# Fitting an antibody Fv to an acidic site on ZapA

How do you grip a surface where carboxylates crowd around a few greasy side chains? Burying an acid costs hydration, so a binder has to reach the nonpolar atoms while leaving the charges solvated or paired. That is the problem posed by this site on cell division protein ZapA from an Acidobacteriota bacterium.

Target: MPQDSSNVTNVEIHGLTYAVRSSLEPDVVNKYAAHVEKKMMDVETDEKAPTDSLKVAVLAALNITDEYFSSEGADQSVMRQVLKQVENLEKLIDEALASHA

Starting Fv: VH: DVQLQESGPSLVKPSQTLSLTCSVTGDSVSSNVWSWIRKFPGNRLEYMGYVNTSGKTYYNPSLKSRISITRDTSKNQYYLDLNSVTTEDTATYYCANYGLRYWGQGTLVTVSA VL: DIVLTQSPATLSVTPGNSVSLSCRASQSVDGTLHWYQQKSHESPRLLIKFASESLSGIPSRFSGSGSGTDFTLSINSVETEDFGMYFCQQHYEMPRTFGGGTKLEIK

Here is the predicted structure of the unmutated complex.
Amino acid sequence: MPQDSSNVTNVEIHGLTYAVRSSLEPDVVNKYAAHVEKKMMDVETDEKAPTDSLKVAVLAALNITDEYFSSEGADQSVMRQVLKQVENLEKLIDEALASHA
Amino acid sequence: DVQLQESGPSLVKPSQTLSLTCSVTGDSVSSNVWSWIRKFPGNRLEYMGYVNTSGKTYYNPSLKSRISITRDTSKNQYYLDLNSVTTEDTATYYCANYGLRYWGQGTLVTVSA
Amino acid sequence: DIVLTQSPATLSVTPGNSVSLSCRASQSVDGTLHWYQQKSHESPRLLIKFASESLSGIPSRFSGSGSGTDFTLSINSVETEDFGMYFCQQHYEMPRTFGGGTKLEIK
Repeated sequence: MPQDSSNVTNVEIHGLTYAVRSSLEPDVVNKYAAHVEKKMMDVETDEKAPTDSLKVAVLAALNITDEYFSSEGADQSVMRQVLKQVENLEKLIDEALASHA
Repeated sequence: DVQLQESGPSLVKPSQTLSLTCSVTGDSVSSNVWSWIRKFPGNRLEYMGYVNTSGKTYYNPSLKSRISITRDTSKNQYYLDLNSVTTEDTATYYCANYGLRYWGQGTLVTVSA
Repeated sequence: DIVLTQSPATLSVTPGNSVSLSCRASQSVDGTLHWYQQKSHESPRLLIKFASESLSGIPSRFSGSGSGTDFTLSINSVETEDFGMYFCQQHYEMPRTFGGGTKLEIK
């Protein structure tokens, strides 16, 4: 029987402490928190950065979301290239068949 | 744009409390995390602490119970109180945001009899 | 506390020459190390964040490198406006700490 989350890991992000309840190991939760912290600091140190912590957090979340979709978009790009190669092969086969007909 | 301005006395006697004000414009004091830093003669910089969006604080252990950072959201200001000062507390005091991107101009406080 | 050791303490240079400033941390700070410039009677100015990322408006002659414990700020073709103090600062853990500084002065 899976053991549902009783792990609570306390993390500090941008001067606030959050109790994170999950099935994840504390080391993984701390790694996630450190990534969020870095992204918030990246936003906050930008020349045109907002100073409101909520806005900083929302912009950090958008940057993390962009990382996610950029990784997903790269996967789709690879698949698109594969499909293009299949189409090119089909054309070559069709041309070969037509010349022997 | 965020701007920070320190104000307070430039001379404080030993054993007294050093009290400084940081006036913030271009941002709400209640909406961010704000820091105090000081620079000693000889160019040593020391991070003193912060006050966060819920009004809770972090203090550098080197200052222990001598330091207090508070805020007044209606005046859009936050404050530094440093108790029981000695000549070793002579420094230029800066307010800054959490990420230390925006700094005030600094104010020199001399502790002398 | 993480101790940041900067060297040299003073660096004399003729404008036009290039220099490198060193910052060594007493333990790993990964890439969470920042470089500041401070001229006389001014507040610190952030030049490089996260070891190698330049802020907008910082001249391209400033660059940073390193990770872990060893970090370098490079100034290619020093200009007269670059003279002043340079500090490294770690934002890896509390308390935040600063290096002792390198004074860049005209030779």

Every structure and binding outcome here is computed, and none comes from an experiment. H: and L: mark the binder's heavy and light chains, target residues have no prefix, and numbering runs sequentially along each chain.

The site spans a strand and turn (E12 to L16), a helical face (E37 to T45), and a loop entering another helix (P50 to S53). Each candidate is built on and compared with the template, the best design so far.

## Candidate 1: H:Y98F/H:R101E

H:Y98F/H:R101E makes predicted binding much weaker. In the template's CDR-H3, H:Y98 lies against H14 and G15 and hydrogen-bonds to E37, while H:R101 touches T45. The variant has no reliable pose. Losing the hydroxyl could hurt, as could adding an acid near an acidic helix, and the two cannot be separated.

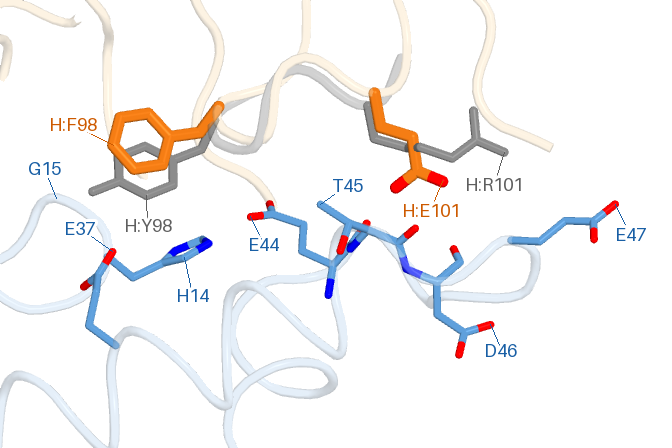
H:Y98F/H:R101E overlaid on the template's pose near H14, E37 and T45, with old side chains gray, new ones orange and target residues blue. Here and below, any dashes link polar atoms that lie close in one sampled model; the text counts only contacts that most of the models share.

## Candidate 2: H:Y50Q/L:H91F

The modelled interface after H:Y50Q/L:H91F is about as stable as before. In CDR-H2, glutamine only grazes E12 and G15, where tyrosine makes a hydrogen bond and packs, respectively. Phenylalanine in CDR-L3 keeps the histidine's contact with M41, and H:N32 gains a hydrogen bond to E44, which may compensate. The template stays.

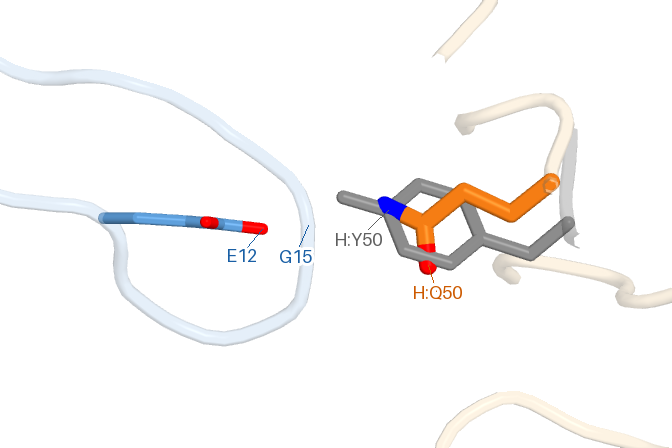
H:Y50Q beside E12 and G15.

## Candidate 3: H:S31G/H:Y102R

Versus the template, H:S31G/H:Y102R is predicted to be an equally good binder. Glycine in CDR-H1 loses the packing on D52 but keeps the hydrogen bonds to S53, which use the binder's backbone. Arginine drops H:Y102's bond to the E47 backbone. Neither lost contact seems essential, and neither substitution is kept.

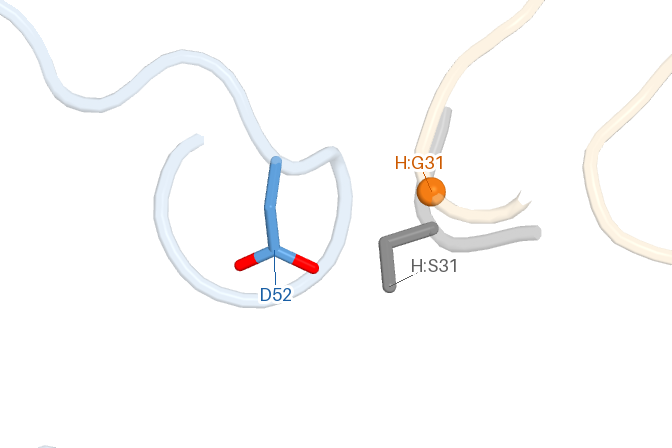
H:S31G next to D52.

## Candidate 4: H:Y50P

H:Y50P appears to impair predicted binding severely. The tyrosine's contacts with E12 and G15 give way to an uncertain pose. Since glutamine is tolerated in candidate 2, the likelier problem is proline distorting the backbone that supports CDR-H2.

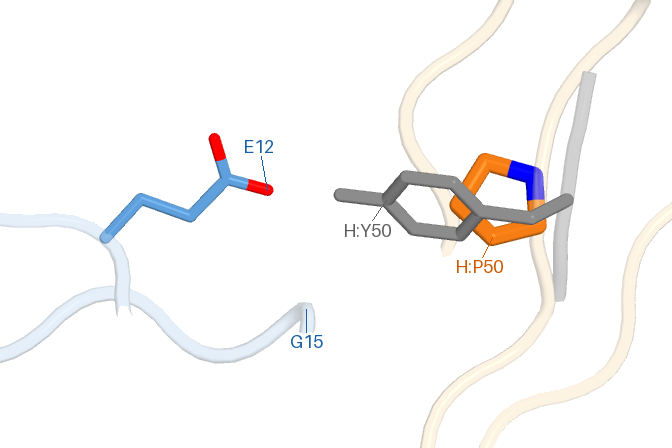
H:Y50P with E12 and G15.

## Candidate 5: L:L55R

L:L55R makes computed binding no different. Leucine and arginine alike only brush T45 from CDR-L2, so the added charge finds no partner. A salt bridge appears between L:R96 and E37 without a net benefit, and leucine stays.

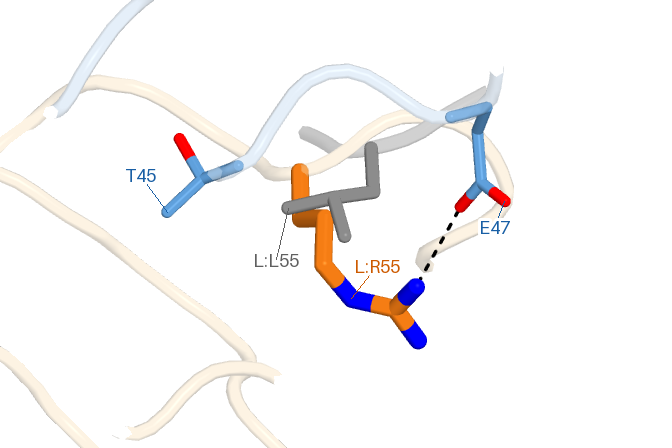
L:L55R near T45 and E47.

## Candidate 6: H:S31R/H:R101L

The predicted interface after H:S31R/H:R101L is more stable, and this becomes the template. H:R31 keeps serine's contacts and adds a salt bridge to D52. H:L101 still packs on T45, now without a charge to accommodate.

Nearby, L:L55 settles onto T45, and L:K49 gains packing on M41, though it loses its hydrogen bond to T45 and approaches the like-charged K38. Charge pairing and nonpolar packing could both contribute.

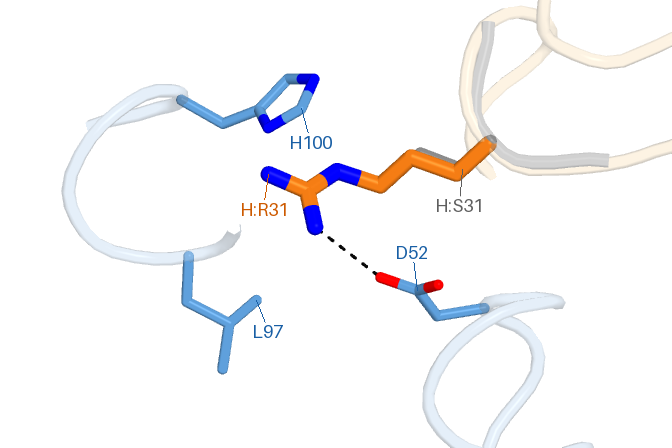
H:S31R with D52, L97 and H100, the old binder overlaid on the new pose.

## Candidate 7: H:Y50H/H:Y98S

Against the new template, H:Y50H/H:Y98S is probably a far weaker binder in the model. Both tyrosines pack on G15, with H:Y50 also engaging E12 and H:Y98 covering H14. With smaller replacements, no dependable pose emerges. Shrinking both may leave the turn poorly held, but the blame cannot be assigned to either.

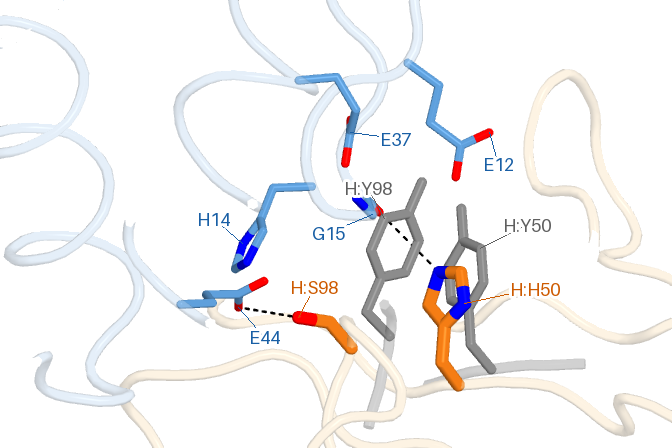
H:Y50H/H:Y98S around E12, H14, G15 and E37.

## Candidate 8: H:T53Y

H:T53Y appears to impair modelled binding. Threonine in CDR-H2 hardly reaches L16 and S53, whereas tyrosine packs on both. Across the interface, however, L:L55 comes off T45. The bulky ring may nudge the Fv out of position, so added local contact need not help overall.

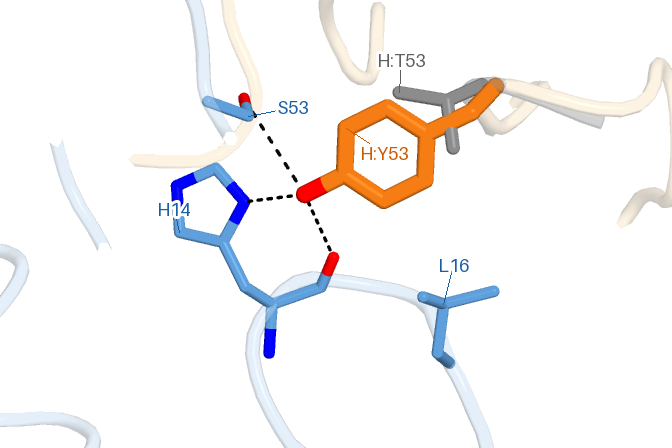
H:T53Y among H14, L16 and S53.

## Candidate 9: H:S54G

H:S54G leaves predicted binding essentially unchanged. This CDR-H2 serine only skims L16, and glycine has no lasting contact, so there seems little to lose. Serine stays.

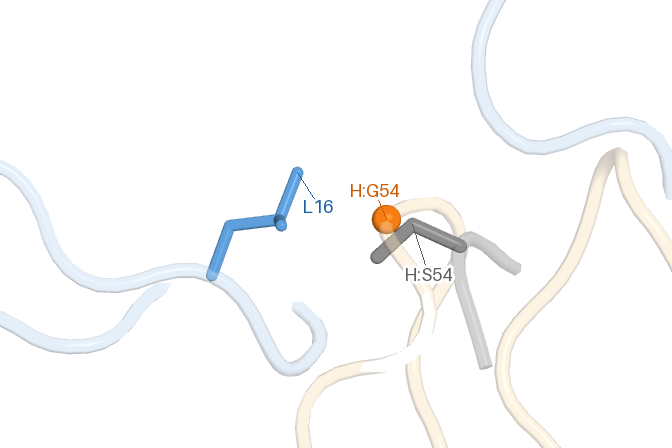
H:S54G beside L16.

## Candidate 10: L:L55I

The computed interface after L:L55I is about as stable as before. Both isomers pack on T45, suggesting that this contact is indifferent to where the side chain branches. The template is unchanged.

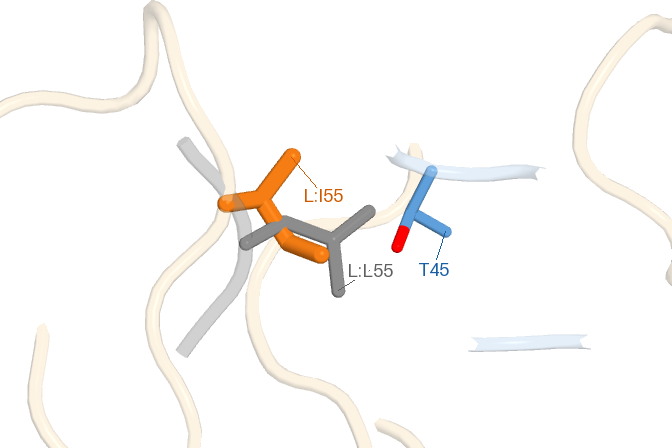
L:L55I next to T45.

## Candidate 11: H:G26T/H:V33S

Versus the template, H:G26T/H:V33S is expected to bind about equally well. In CDR-H1, threonine loses glycine's faint contact with T51, and serine swaps valine's packing on H14 and G15 for a hydrogen bond to the H14 backbone. H:N52 gains packing on G15, while H:R31 loses a backbone bond to S53. These trades seem to cancel, and the pair is dropped.

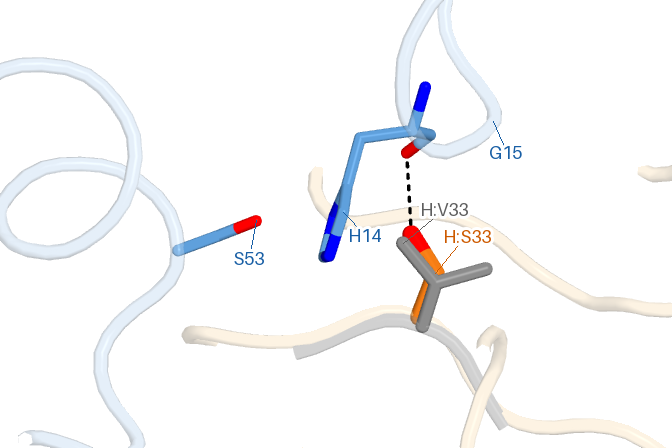
H:V33S with H14, G15 and S53.

## Candidate 12: H:D27L/L:F50G

H:D27L/L:F50G appears to improve predicted binding and becomes the template. In CDR-H1, leucine gives up aspartate's hydrogen bond to T51 but packs on both P50 and T51, and framework H:V2 joins it on P50. A proline ring and a threonine methyl are natural partners for aliphatic side chains.

H:N32 trades its bond to the T51 backbone for one to D52, and H:R31 loses a backbone bond to S53. In CDR-L2, glycine forfeits the phenylalanine's packing on K38 and M41, while L:K49 moves clear of K38. This comparison alone cannot apportion the gain.

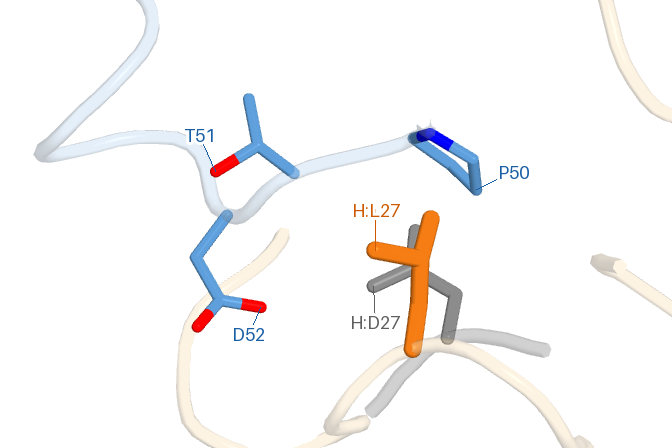
H:D27L by P50, T51 and D52.

## Candidate 13: H:L27D/H:R31S

H:L27D/H:R31S makes predicted binding much weaker. The double reversion removes the leucine on P50 and T51 and the arginine paired with D52, and the pose becomes uncertain. The starting Fv docks with these same residues, so the template may depend more on this loop now that L:F50 is absent.

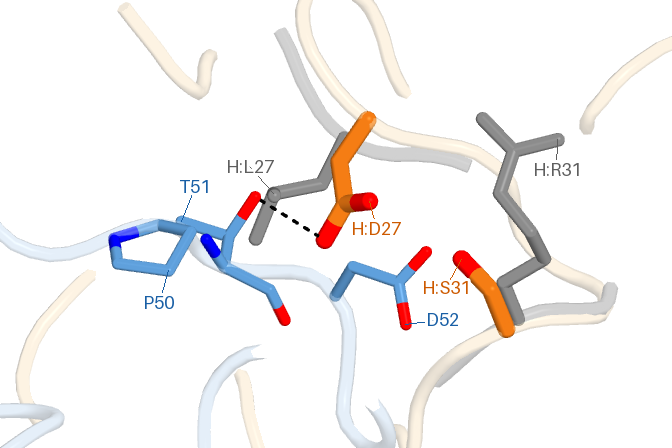
H:L27D/H:R31S near P50, T51 and D52.

## Candidate 14: H:S54G

On this template, the modelled interface after H:S54G is again about as stable as before. Only a glancing contact with L16 disappears, consistent with a peripheral position, and serine is retained.

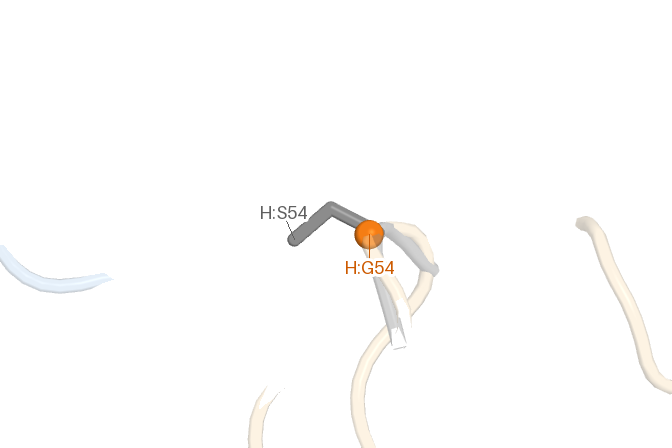
H:S54G with the old binder overlaid on the new pose and no target residue close enough to draw.

## Candidate 15: L:G50F

Versus the template, L:G50F is predicted to be the stronger binder, and it is carried forward. Glycine offers the helix nothing steady, whereas the restored ring packs on K38 and M41, both of which have long nonpolar stretches. This isolates the phenylalanine as useful and implies that H:D27L drives the gain in candidate 12.

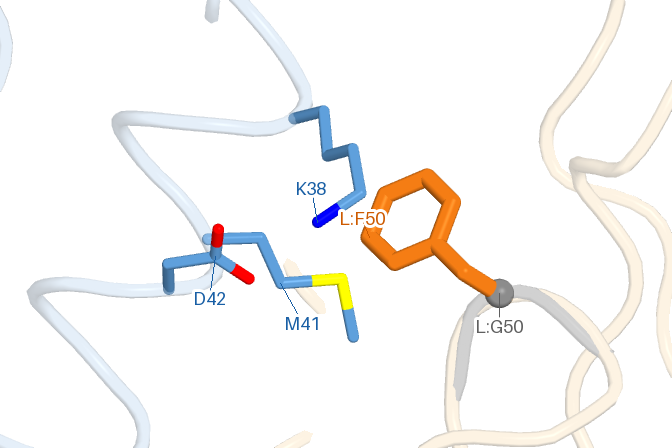
L:G50F with K38, M41 and D42, the old binder overlaid on the new pose.

## Candidate 16: L:E53Y

L:E53Y appears to impair computed binding. This CDR-L2 glutamate sits close to the like-charged D42 but also forms a salt bridge with K38, and tyrosine makes no persistent contact in its place. H:L101 loses packing on E44 and L:K49 on M41, although H:Y98 regains its bond to E37. The salt bridge is apparently worth the repulsion, so glutamate stays.

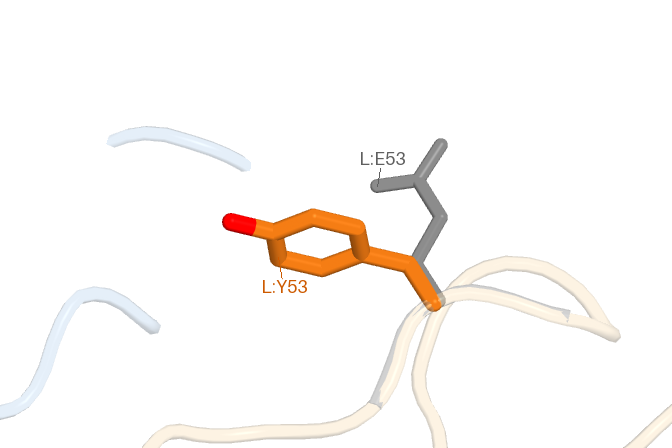
L:E53Y with the old binder overlaid on the new pose and no target residue within drawing range.

## Candidate 17: H:Y98P

H:Y98P makes predicted binding far weaker. The ring covering H14 and G15 is gone, and the complex cannot be placed reliably. Proline may also bend CDR-H3. Every candidate replacing this tyrosine fares badly, though only this one changes it alone.

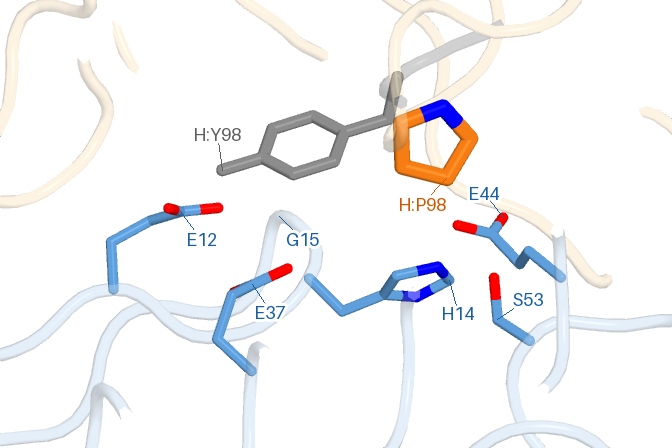
H:Y98P amid H14, G15, E37 and E44.

## Candidate 18: H:G99F

The modelled interface after H:G99F is more stable, and the substitution is kept. Glycine in CDR-H3 scarcely reaches M41, but phenylalanine packs on H14, E37, M40, M41 and E44. It seems to fill a vacant space between turn and helix, lined by methionines and the carbon stems of glutamates. H:N97 also gains a hydrogen bond to E44, H:N52 packs on G15, and H:R31 recovers its backbone bond to S53.

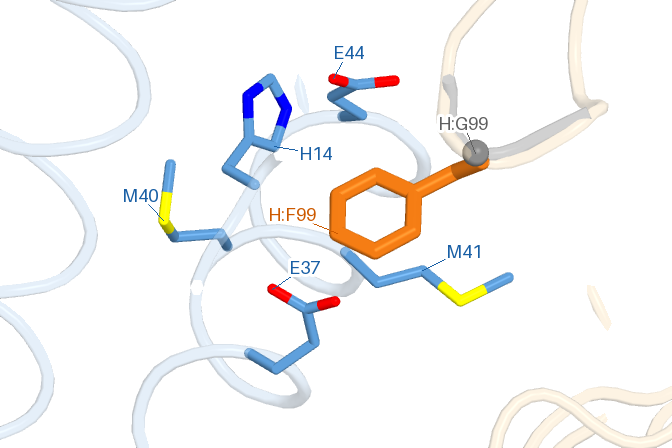
H:G99F among H14, E37, M40, M41 and E44.

## What this target wants from a binder

The best design is candidate 18, carrying H:D27L/H:S31R/H:G99F/H:R101L with the original light chain. It has a confidently modelled interface and is predicted to bind far better than the start.

Final Fv: VH: DVQLQESGPSLVKPSQTLSLTCSVTGLSVSRNVWSWIRKFPGNRLEYMGYVNTSGKTYYNPSLKSRISITRDTSKNQYYLDLNSVTTEDTATYYCANYFLLYWGQGTLVTVSA VL: DIVLTQSPATLSVTPGNSVSLSCRASQSVDGTLHWYQQKSHESPRLLIKFASESLSGIPSRFSGSGSGTDFTLSINSVETEDFGMYFCQQHYEMPRTFGGGTKLEIK

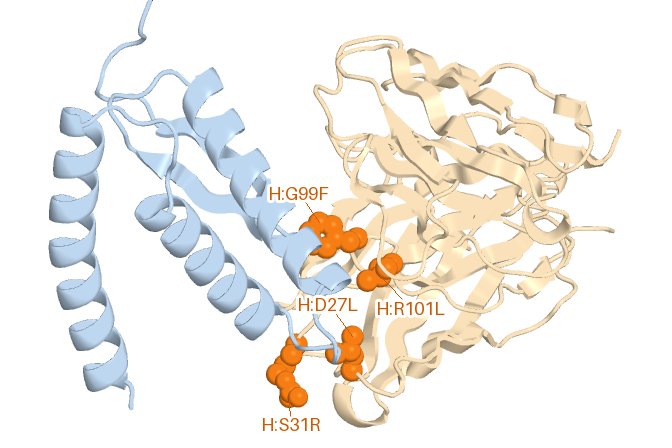
The final complex, with the target pale blue, the binder pale orange and side chains that differ from the start as orange spheres.

The predictions favor aromatic rings at the center: H:Y98 over H14 and G15, H:F99 against M40 and M41, and L:F50 on K38 and M41. They also favor aliphatic packing by H:L27 on P50 and T51.

Charges do best with a partner, as L:E53 has in K38. H:R31 pairs with D52 and H:L101 packs on E44 and T45, although their benefit is only shown jointly. H:S54 and L:L55 tolerate the changes tried, with no predicted gain.

The predictions argue against proline at H:Y50 or H:Y98, shrinking both of those tyrosines together, a bulky ring at H:T53, and removing a paired acid merely because the target is acidic.